The target was an HMA domain-containing protein.

Target sequence, possibly a single domain (residues cited without a prefix): MKTILVFKTSVWGESQVRQLRPLLNQLVNKDGCWNFDLEDCDNILRVETQAVQAPSIASLLHSNGFHCEELH

Starting antibody Fv (H: for heavy and L: for light, each chain numbered sequentially): VH: EVQLVQSGAEVKKPGESLKISCKGSGYTFTDDPIGWVRQMPGKGLEWMGIIFPGSSLARYSPSFQGQVTISADKSITTAYLQWSSLKASDTAMYYCARVTYHGRYYFDYWGQGTLVTVSS VL: DIVMTQTPLSSPVTLGQPASISCRSSQSLVSLDGDNNLSWLQQRPGQPPRLLIYKASNRLSGVPDRFSGSGAGTDFTLKISRVEAEDVGVYYCMQNKLYPLTFGGGTKVEIK

Structure prediction before any mutation:
Amino acid sequence: MKTILVFKTSVWGESQVRQLRPLLNQLVNKDGCWNFDLEDCDNILRVETQAVQAPSIASLLHSNGFHCEELH
Amino acid sequence: EVQLVQSGAEVKKPGESLKISCKGSGYTFTDDPIGWVRQMPGKGLEWMGIIFPGSSLARYSPSFQGQVTISADKSITTAYLQWSSLKASDTAMYYCARVTYHGRYYFDYWGQGTLVTVSS
Amino acid sequence: DIVMTQTPLSSPVTLGQPASISCRSSQSLVSLDGDNNLSWLQQRPGQPPRLLIYKASNRLSGVPDRFSGSGAGTDFTLKISRVEAEDVGVYYCMQNKLYPLTFGGGTKVEIK
Repeated sequence: MKTILVFKTSVWGESQVRQLRPLLNQLVNKDGCWNFDLEDCDNILRVETQAVQAPSIASLLHSNGFHCEELH
Repeated sequence: EVQLVQSGAEVKKPGESLKISCKGSGYTFTDDPIGWVRQMPGKGLEWMGIIFPGSSLARYSPSFQGQVTISADKSITTAYLQWSSLKASDTAMYYCARVTYHGRYYFDYWGQGTLVTVSS
Repeated sequence: DIVMTQTPLSSPVTLGQPASISCRSSQSLVSLDGDNNLSWLQQRPGQPPRLLIYKASNRLSGVPDRFSGSGAGTDFTLKISRVEAEDVGVYYCMQNKLYPLTFGGGTKVEIK
């Protein structure tokens, strides 16, 4: 059963998404998906996954210098 | 204690270049984006764009994309708005304003404004 | 782009009487966490704009309690319970849900 995780981030542009893409692909793997909605002023990250936990996504962004806060 | 101090008024001719500044103090400059807002004489407010000083990445309103350049120099906590070739229609008041607290407050502090007059 | 429509364009008010300003957005300003991404700004004559209300109903620290914001989704209201001379100016709503950020056309509050 898949879960949708949603985060407010400080990821502000396509170059930063490109930087994160291989890391997010590795963490979420091909059985899940993710996307950024950068037109939203909260710079939204959505992750659909069966196994990945919100703290893992947050830690990935934080270790790469981005703010990341899960939305409930 | 938070302050945004803008450069002084400018009188220019069409075709001239111009770079105006907005210096932030009293907060961590790289944490909080700076937006630029135009107010034409007797008119309302128009959002021009925003700069994320930590990454120096700017976003523009479609109306201003390609018309201006927004930049920042984090070493001197200063944001800039720049024209390569001014037009008479660029005559306006230009404000900078801060987005803060992880985007909680949009434009909680404003600069005093920079009046730009472009006439032949 | 989200279009912001303010009414009225001008609001002449007797000192001590209430004023009410309406703002409508062309689409919902509700974020995924339930917040309404609408701000109210005041611009006194000859001054830069000043933030009064954020997220539709929250007064910024230092803003008098005669100012109150309400509404949700696409319909928002700013009220001044008893207008004082210092409240003269133009009031703008602004949305920060989607880029580009957009403002209402403004409502001039003046003493009659």

All structures were computed rather than measured, so every effect on binding is a prediction.

L:serine 31 to proline on the binder: predicted binding fell far below the running best, at this point the starting design. In CDR-L1, L:Ser31 had only grazed Asp42, yet with proline the complex could not be modelled reliably. So light a contact hardly explained the loss. Proline restricts the backbone and removes its amide hydrogen, so it may have distorted the loop.

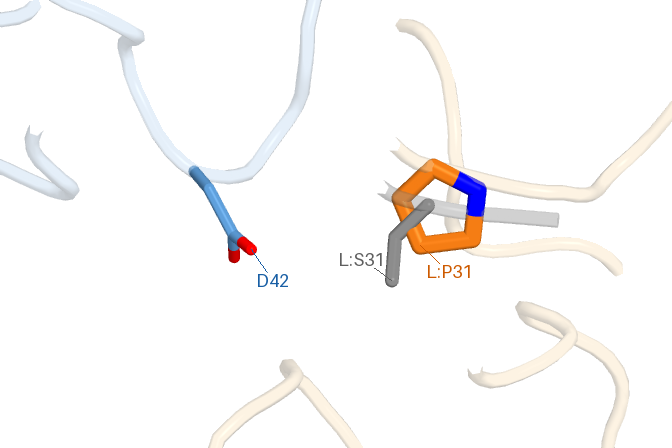
L:serine 31 to proline near Asp42, with the old side chain in gray, the new one in orange and the target in blue. Dashes in these pictures mark polar contacts in a single prediction; a bond that most other predictions lack is treated as absent in the text.

Our model suggested that H:arginine 59 to methionine together with L:leucine 32 to glutamate greatly hindered recognition of the target. H:Arg59, in CDR-H2, had hydrogen-bonded to the Leu38 backbone and formed a salt bridge with Glu39, while L:Leu32, in CDR-L1, had rested against Ile44. The variant had no dependable binding geometry. Methionine lacks arginine's charge and hydrogen-bond donors, and glutamate is a poor partner for isoleucine, so either mutation could have been responsible.

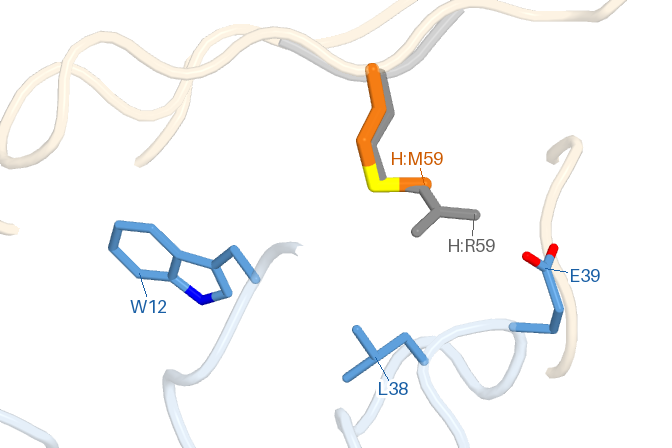
H:arginine 59 to methionine, overlaid on the earlier design's pose, with Trp12, Leu38 and Glu39.

The computed verdict on L:asparagine 96 to tyrosine was essentially unchanged binding. This CDR-L3 position brushed Cys41 both before and after. The larger ring was apparently accommodated without finding anything more to grip, and the starting design remained the running best.

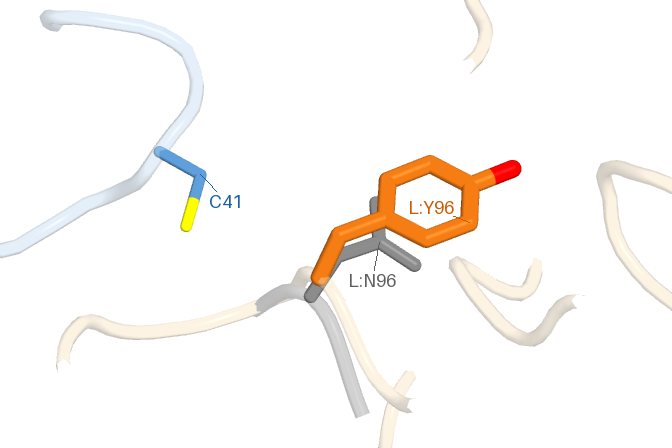
L:asparagine 96 to tyrosine beside Cys41.

The predicted affinity of the H:arginine 59 to valine variant came out far behind the running best. Where arginine had engaged the Leu38 backbone and Glu39, valine left the antibody's placement uncertain. This mutation came alone, showing that replacing H:Arg59 could be enough for a large loss, plausibly because a short, nonpolar side chain can neither reach nor bond with those groups.

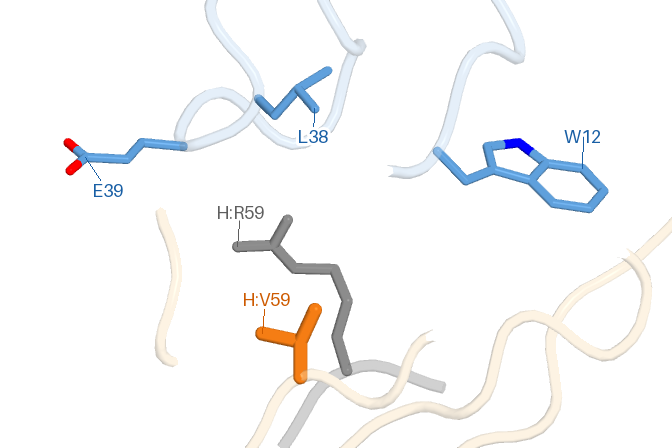
H:arginine 59 to valine with Trp12, Leu38 and Glu39.

L:aspartate 33 to glutamate plus L:leucine 98 to arginine was flagged in the predictions as probably tighter than the running best. In CDR-L3, L:Leu98 had skimmed Glu39, Asp40 and Cys41. L:Arg98 formed salt bridges with Asp37 and Glu39 and lay along Glu39, a natural match for this acidic stretch. In CDR-L1, L:Asp33 had scarcely reached Leu71, whereas the longer L:Glu33 packed against it and paired with Lys8, although it also approached the like charges of Asp42 and Glu69. Elsewhere, H:Arg59 gained a hydrogen bond to Asn43. The credit could not be divided here, and both mutations were carried forward.

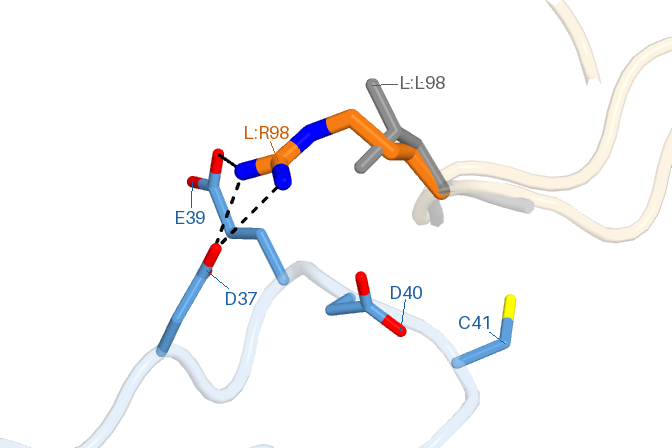
L:leucine 98 to arginine with Asp37, Glu39, Asp40 and Cys41.

H:arginine 59 to glycine with L:leucine 101 to isoleucine: predicted binding was down against the running best. H:Arg59 had packed against Trp12 and Leu38 and hydrogen-bonded to their backbones and to Asn43, but glycine kept only a faint touch on Trp12. H:His102 also lost its backbone hydrogen bond to Lys8, while L:Tyr99 gained contact with Asp40. In CDR-L3, L:Ile101 grazed Cys41 just as leucine had, making the missing arginine the likelier cause.

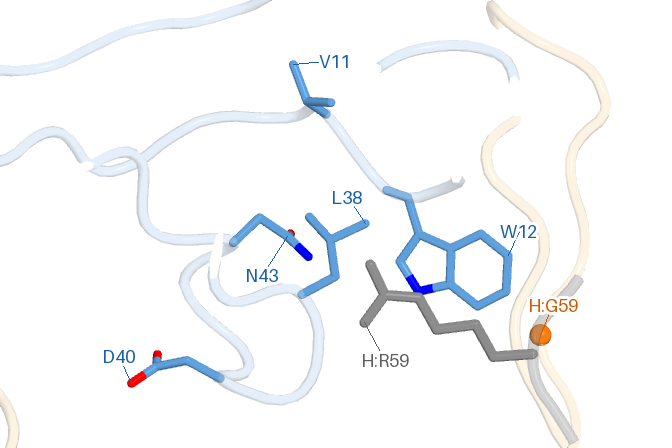
H:arginine 59 to glycine with Val11, Trp12, Leu38, Asp40 and Asn43.

Our model suggested that L:asparagine 96 to serine hindered recognition of the target. Both residues made only marginal contact with Cys41, so the local contacts did not explain the result. The hydrogen bond from H:Arg59 to Asn43 disappeared, hinting at an indirect effect. Since tyrosine had been tolerated earlier, serine may have been too small to support the surrounding loops.

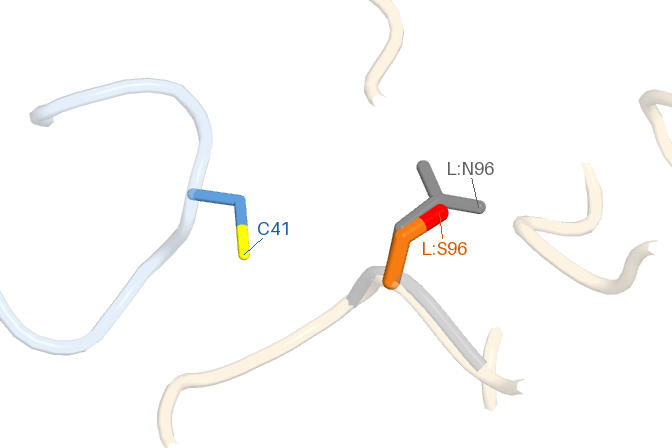
L:asparagine 96 to serine beside Cys41.

The computed verdict on H:leucine 57 to isoleucine with L:tyrosine 99 to arginine was about the same binding. In CDR-H2, H:Ile57 kept leucine's contacts with Trp12 and Gln16 and added Gly13. In CDR-L3, L:Arg99 preserved the main-chain hydrogen bond with Glu39 and the contact with Cys41, and exchanged packing against Glu39 for hydrogen bonds to Asn43 and the backbones of Leu38 and Asp40. H:Ser55 gained packing against Trp12, but H:Ile50 and H:Arg59 lost theirs, and H:Arg59 let go of Asn43. Gains and losses seemed to cancel, and neither mutation was kept.

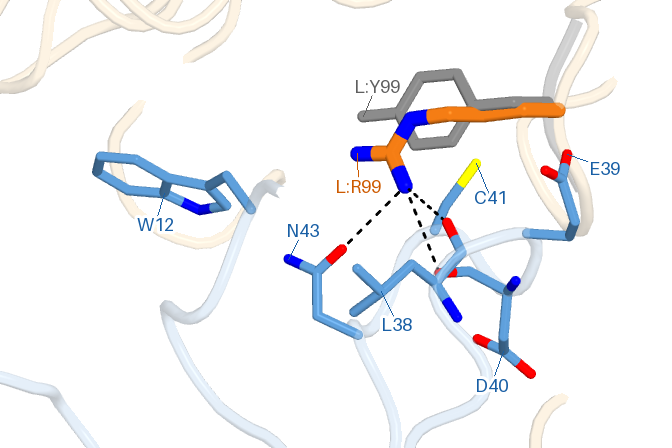
L:tyrosine 99 to arginine with Trp12, Leu38, Glu39, Asp40, Cys41 and Asn43.

The predicted affinity of the H:phenylalanine 52 to asparagine variant came out ahead of the running best. This CDR-H2 residue packed against Trp12 in both forms, so the contacts offered no clear reason. Perhaps a compact amide fitted beside the bulky indole more comfortably than a phenyl ring did. H:Asn52 joined the running best.

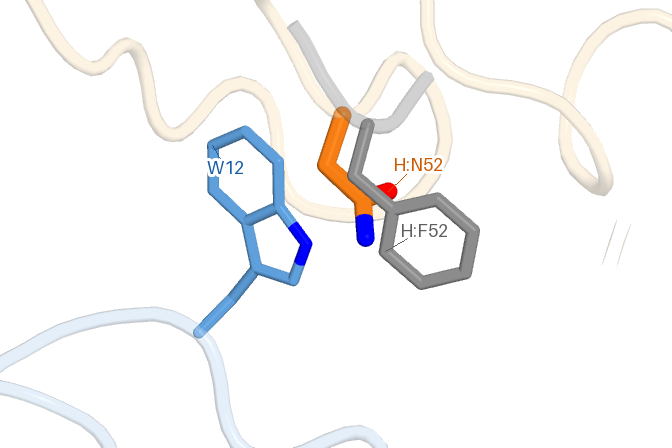
H:phenylalanine 52 to asparagine beside Trp12.

L:arginine 98 to serine was flagged by the model as probably looser than the running best. The salt bridges to Asp37 and Glu39 gave way to glancing contacts with Glu39 and Cys41, and L:Leu32 lost its packing against Leu71. This single mutation supported a contribution from L:Arg98 itself, probably through its charge and reach.

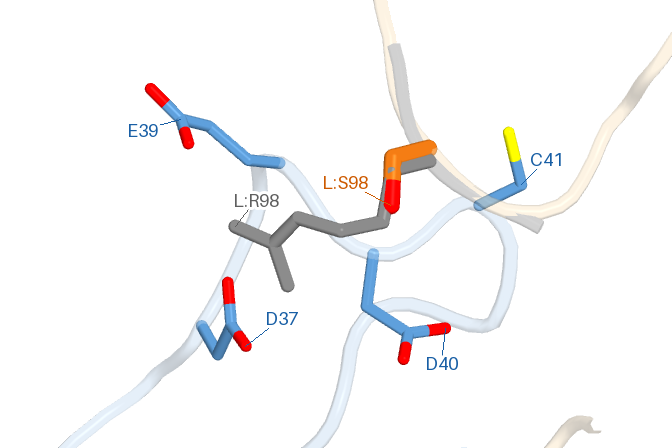
L:arginine 98 to serine with Asp37, Glu39, Asp40 and Cys41.

L:leucine 32 to valine on the binder: predicted binding was flat against the running best. Valine sat against Ile44 and Leu71 as leucine had, suggesting that this hydrophobic patch accepted either aliphatic side chain. L:Leu32 was retained.

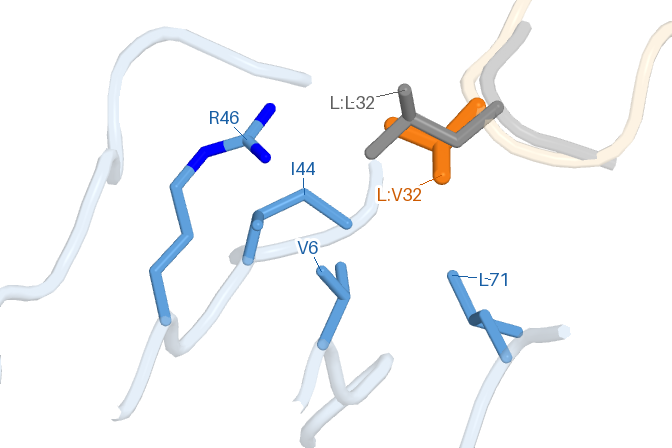
L:leucine 32 to valine with Val6, Ile44, Arg46 and Leu71.

Our model suggested that L:arginine 98 to tryptophan severely hindered recognition of the target. The indole packed against Glu39 and Asp40, but the salt bridges with Asp37 and Glu39 were gone. The loss exceeded that with serine, perhaps because a large ring shielded the carboxylates from water without offering a compensating charge.

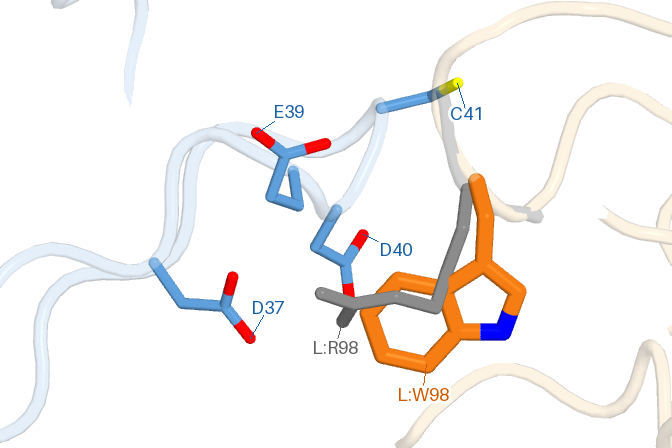
L:arginine 98 to tryptophan with Asp37, Glu39, Asp40 and Cys41.

The computed verdict on H:arginine 59 to tyrosine with L:arginine 98 to phenylalanine was sharply reduced binding. H:Arg59 had bonded to the Trp12 and Leu38 backbones, and L:Arg98 had paired with Asp37 and Glu39. With aromatic rings in their place, no trustworthy arrangement of the complex emerged. The effects were not separable, but the result agreed with the earlier losses at each position.

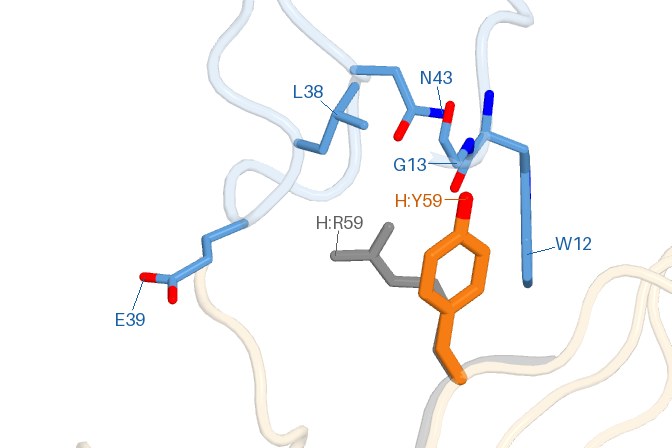
H:arginine 59 to tyrosine, overlaid on the earlier design's pose, with Trp12, Gly13, Leu38, Glu39 and Asn43.

Set against the running best, the predicted affinity of the H:arginine 59 to isoleucine variant came out behind. Isoleucine still leaned on Trp12, but it lost the packing against Leu38 and the hydrogen bonds to the Trp12 and Leu38 backbones. Hydrophobic contact apparently replaced only part of what arginine supplied.

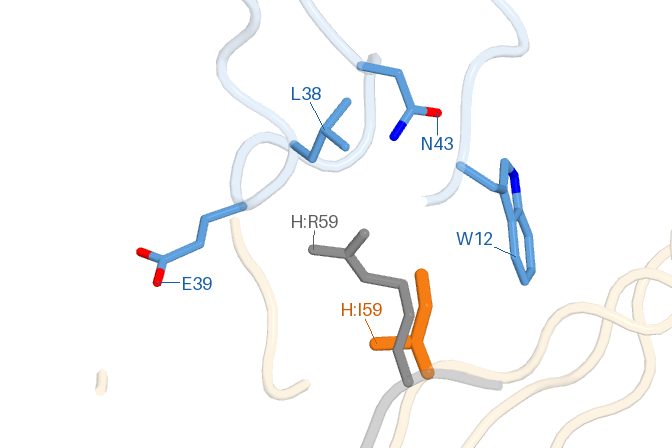
H:arginine 59 to isoleucine with Trp12, Leu38, Glu39 and Asn43.

L:asparagine 37 to arginine was flagged by the model as probably tighter than the running best. In CDR-L1, L:Asn37 had made no consistent contact with the target, whereas the longer arginine reached Asp42 and formed a salt bridge. That pairing seemed to outweigh both its closeness to the positive Lys8 and the loss of L:Leu32 packing against Leu71. L:Arg37 was carried forward.

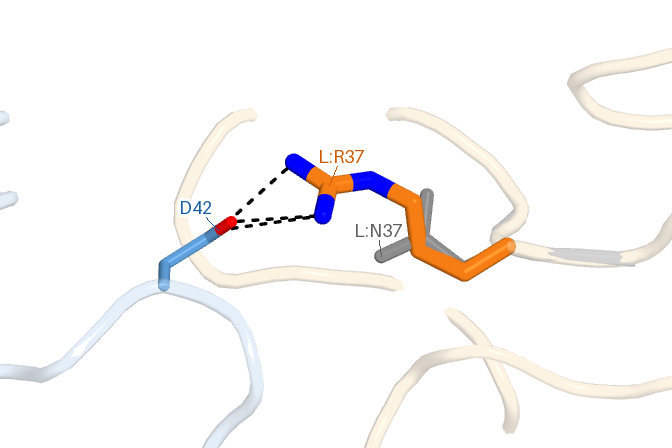
L:asparagine 37 to arginine near Asp42.

H:tyrosine 106 to lysine on the binder: predicted binding was down against the running best. In CDR-H3, H:Tyr106 had lightly touched Cys41, and lysine found no lasting partner on the target. H:Arg59 gained packing against Leu38, as did H:Tyr101 against Ser10, so the contacts did not readily account for the decline. The tyrosine ring may have helped to hold the antibody's loops in shape.

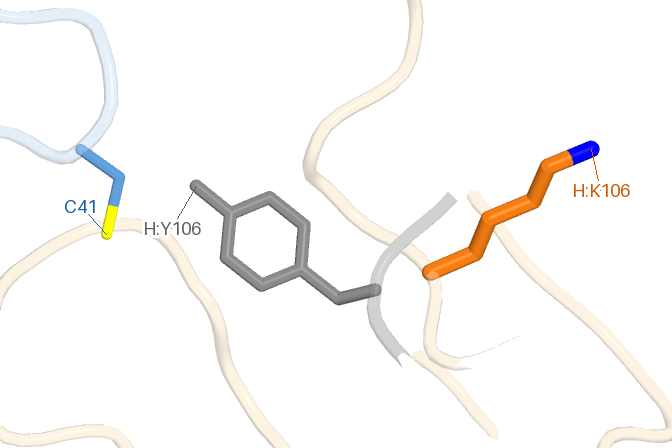
H:tyrosine 106 to lysine near Cys41.

Our model suggested that H:leucine 57 to asparagine with H:tyrosine 106 to histidine strongly hindered recognition of the target. H:Asn57 kept the backbone hydrogen bond and packing with Trp12 but lost Gln16, and H:His106 did not maintain tyrosine's light touch on Cys41. H:His102 no longer rested on His67, although H:Arg59 gained contact with Leu38. Poorer packing in CDR-H2 and a disturbed CDR-H3 could each have contributed, and neither mutation was kept.

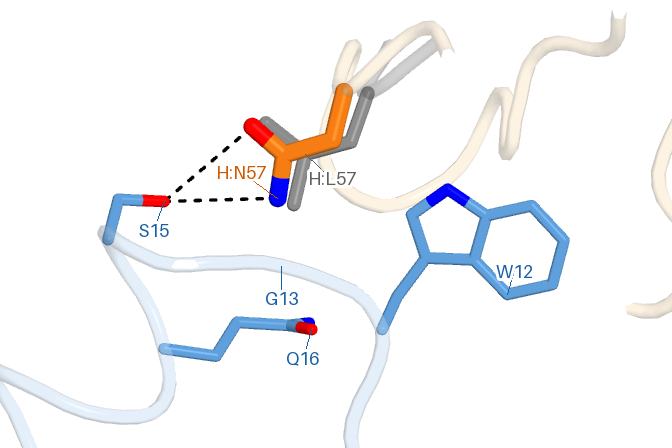
H:leucine 57 to asparagine with Trp12, Gly13, Ser15 and Gln16.

The best design of the series carried H:Asn52, L:Glu33, L:Arg37 and L:Arg98. It ranked far above the start in predicted binding, and its interface was modelled with confidence.

Final sequence: VH: EVQLVQSGAEVKKPGESLKISCKGSGYTFTDDPIGWVRQMPGKGLEWMGIINPGSSLARYSPSFQGQVTISADKSITTAYLQWSSLKASDTAMYYCARVTYHGRYYFDYWGQGTLVTVSS VL: DIVMTQTPLSSPVTLGQPASISCRSSQSLVSLEGDNRLSWLQQRPGQPPRLLIYKASNRLSGVPDRFSGSGAGTDFTLKISRVEAEDVGVYYCMQNKRYPLTFGGGTKVEIK

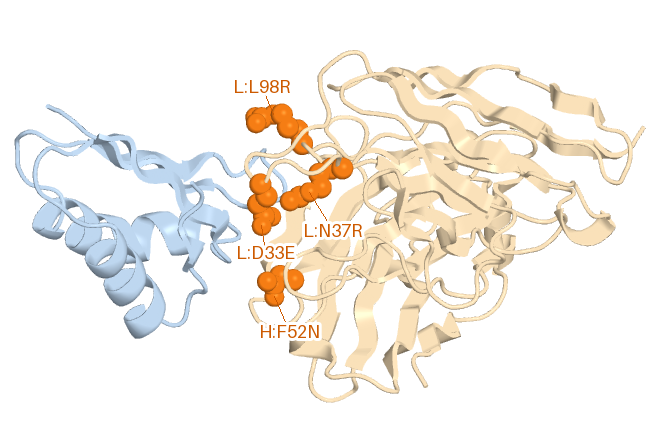
The whole final complex, with the target in pale blue, the binder in pale orange and the side chains that differ from the start as orange spheres.

The predictions favored a binder that met the target's acidic stretch from Asp37 to Asp42 with long, positive side chains: L:Arg98 for Asp37 and Glu39, L:Lys97 for Asp40, and L:Arg37 for Asp42. Main-chain hydrogen bonds from L:Lys97 to Cys41 and from L:Tyr99 to Glu39 held the same loop. H:Arg59 linked the Trp12 and Leu38 backbones with Asn43, and every variant that replaced it ranked lower.

Around this polar center, the favored design surrounded Trp12 with H:Pro33, H:Ile50, H:Leu57 and H:Asn52, the last preferred over phenylalanine. An aliphatic residue such as L:Leu32 or L:Val32 suited Ile44, L:Glu33 reached Lys8 and Leu71, and H:His102 engaged Lys8 and His67. The predictions argued against small, aliphatic or aromatic replacements for H:Arg59, serine or aromatic rings in place of L:Arg98, proline at L:Ser31, and serine at L:Asn96. They also favored keeping H:Tyr106, where lysine found no partner: added positive charge accompanied better predicted binding only where it reached a carboxylate on the target.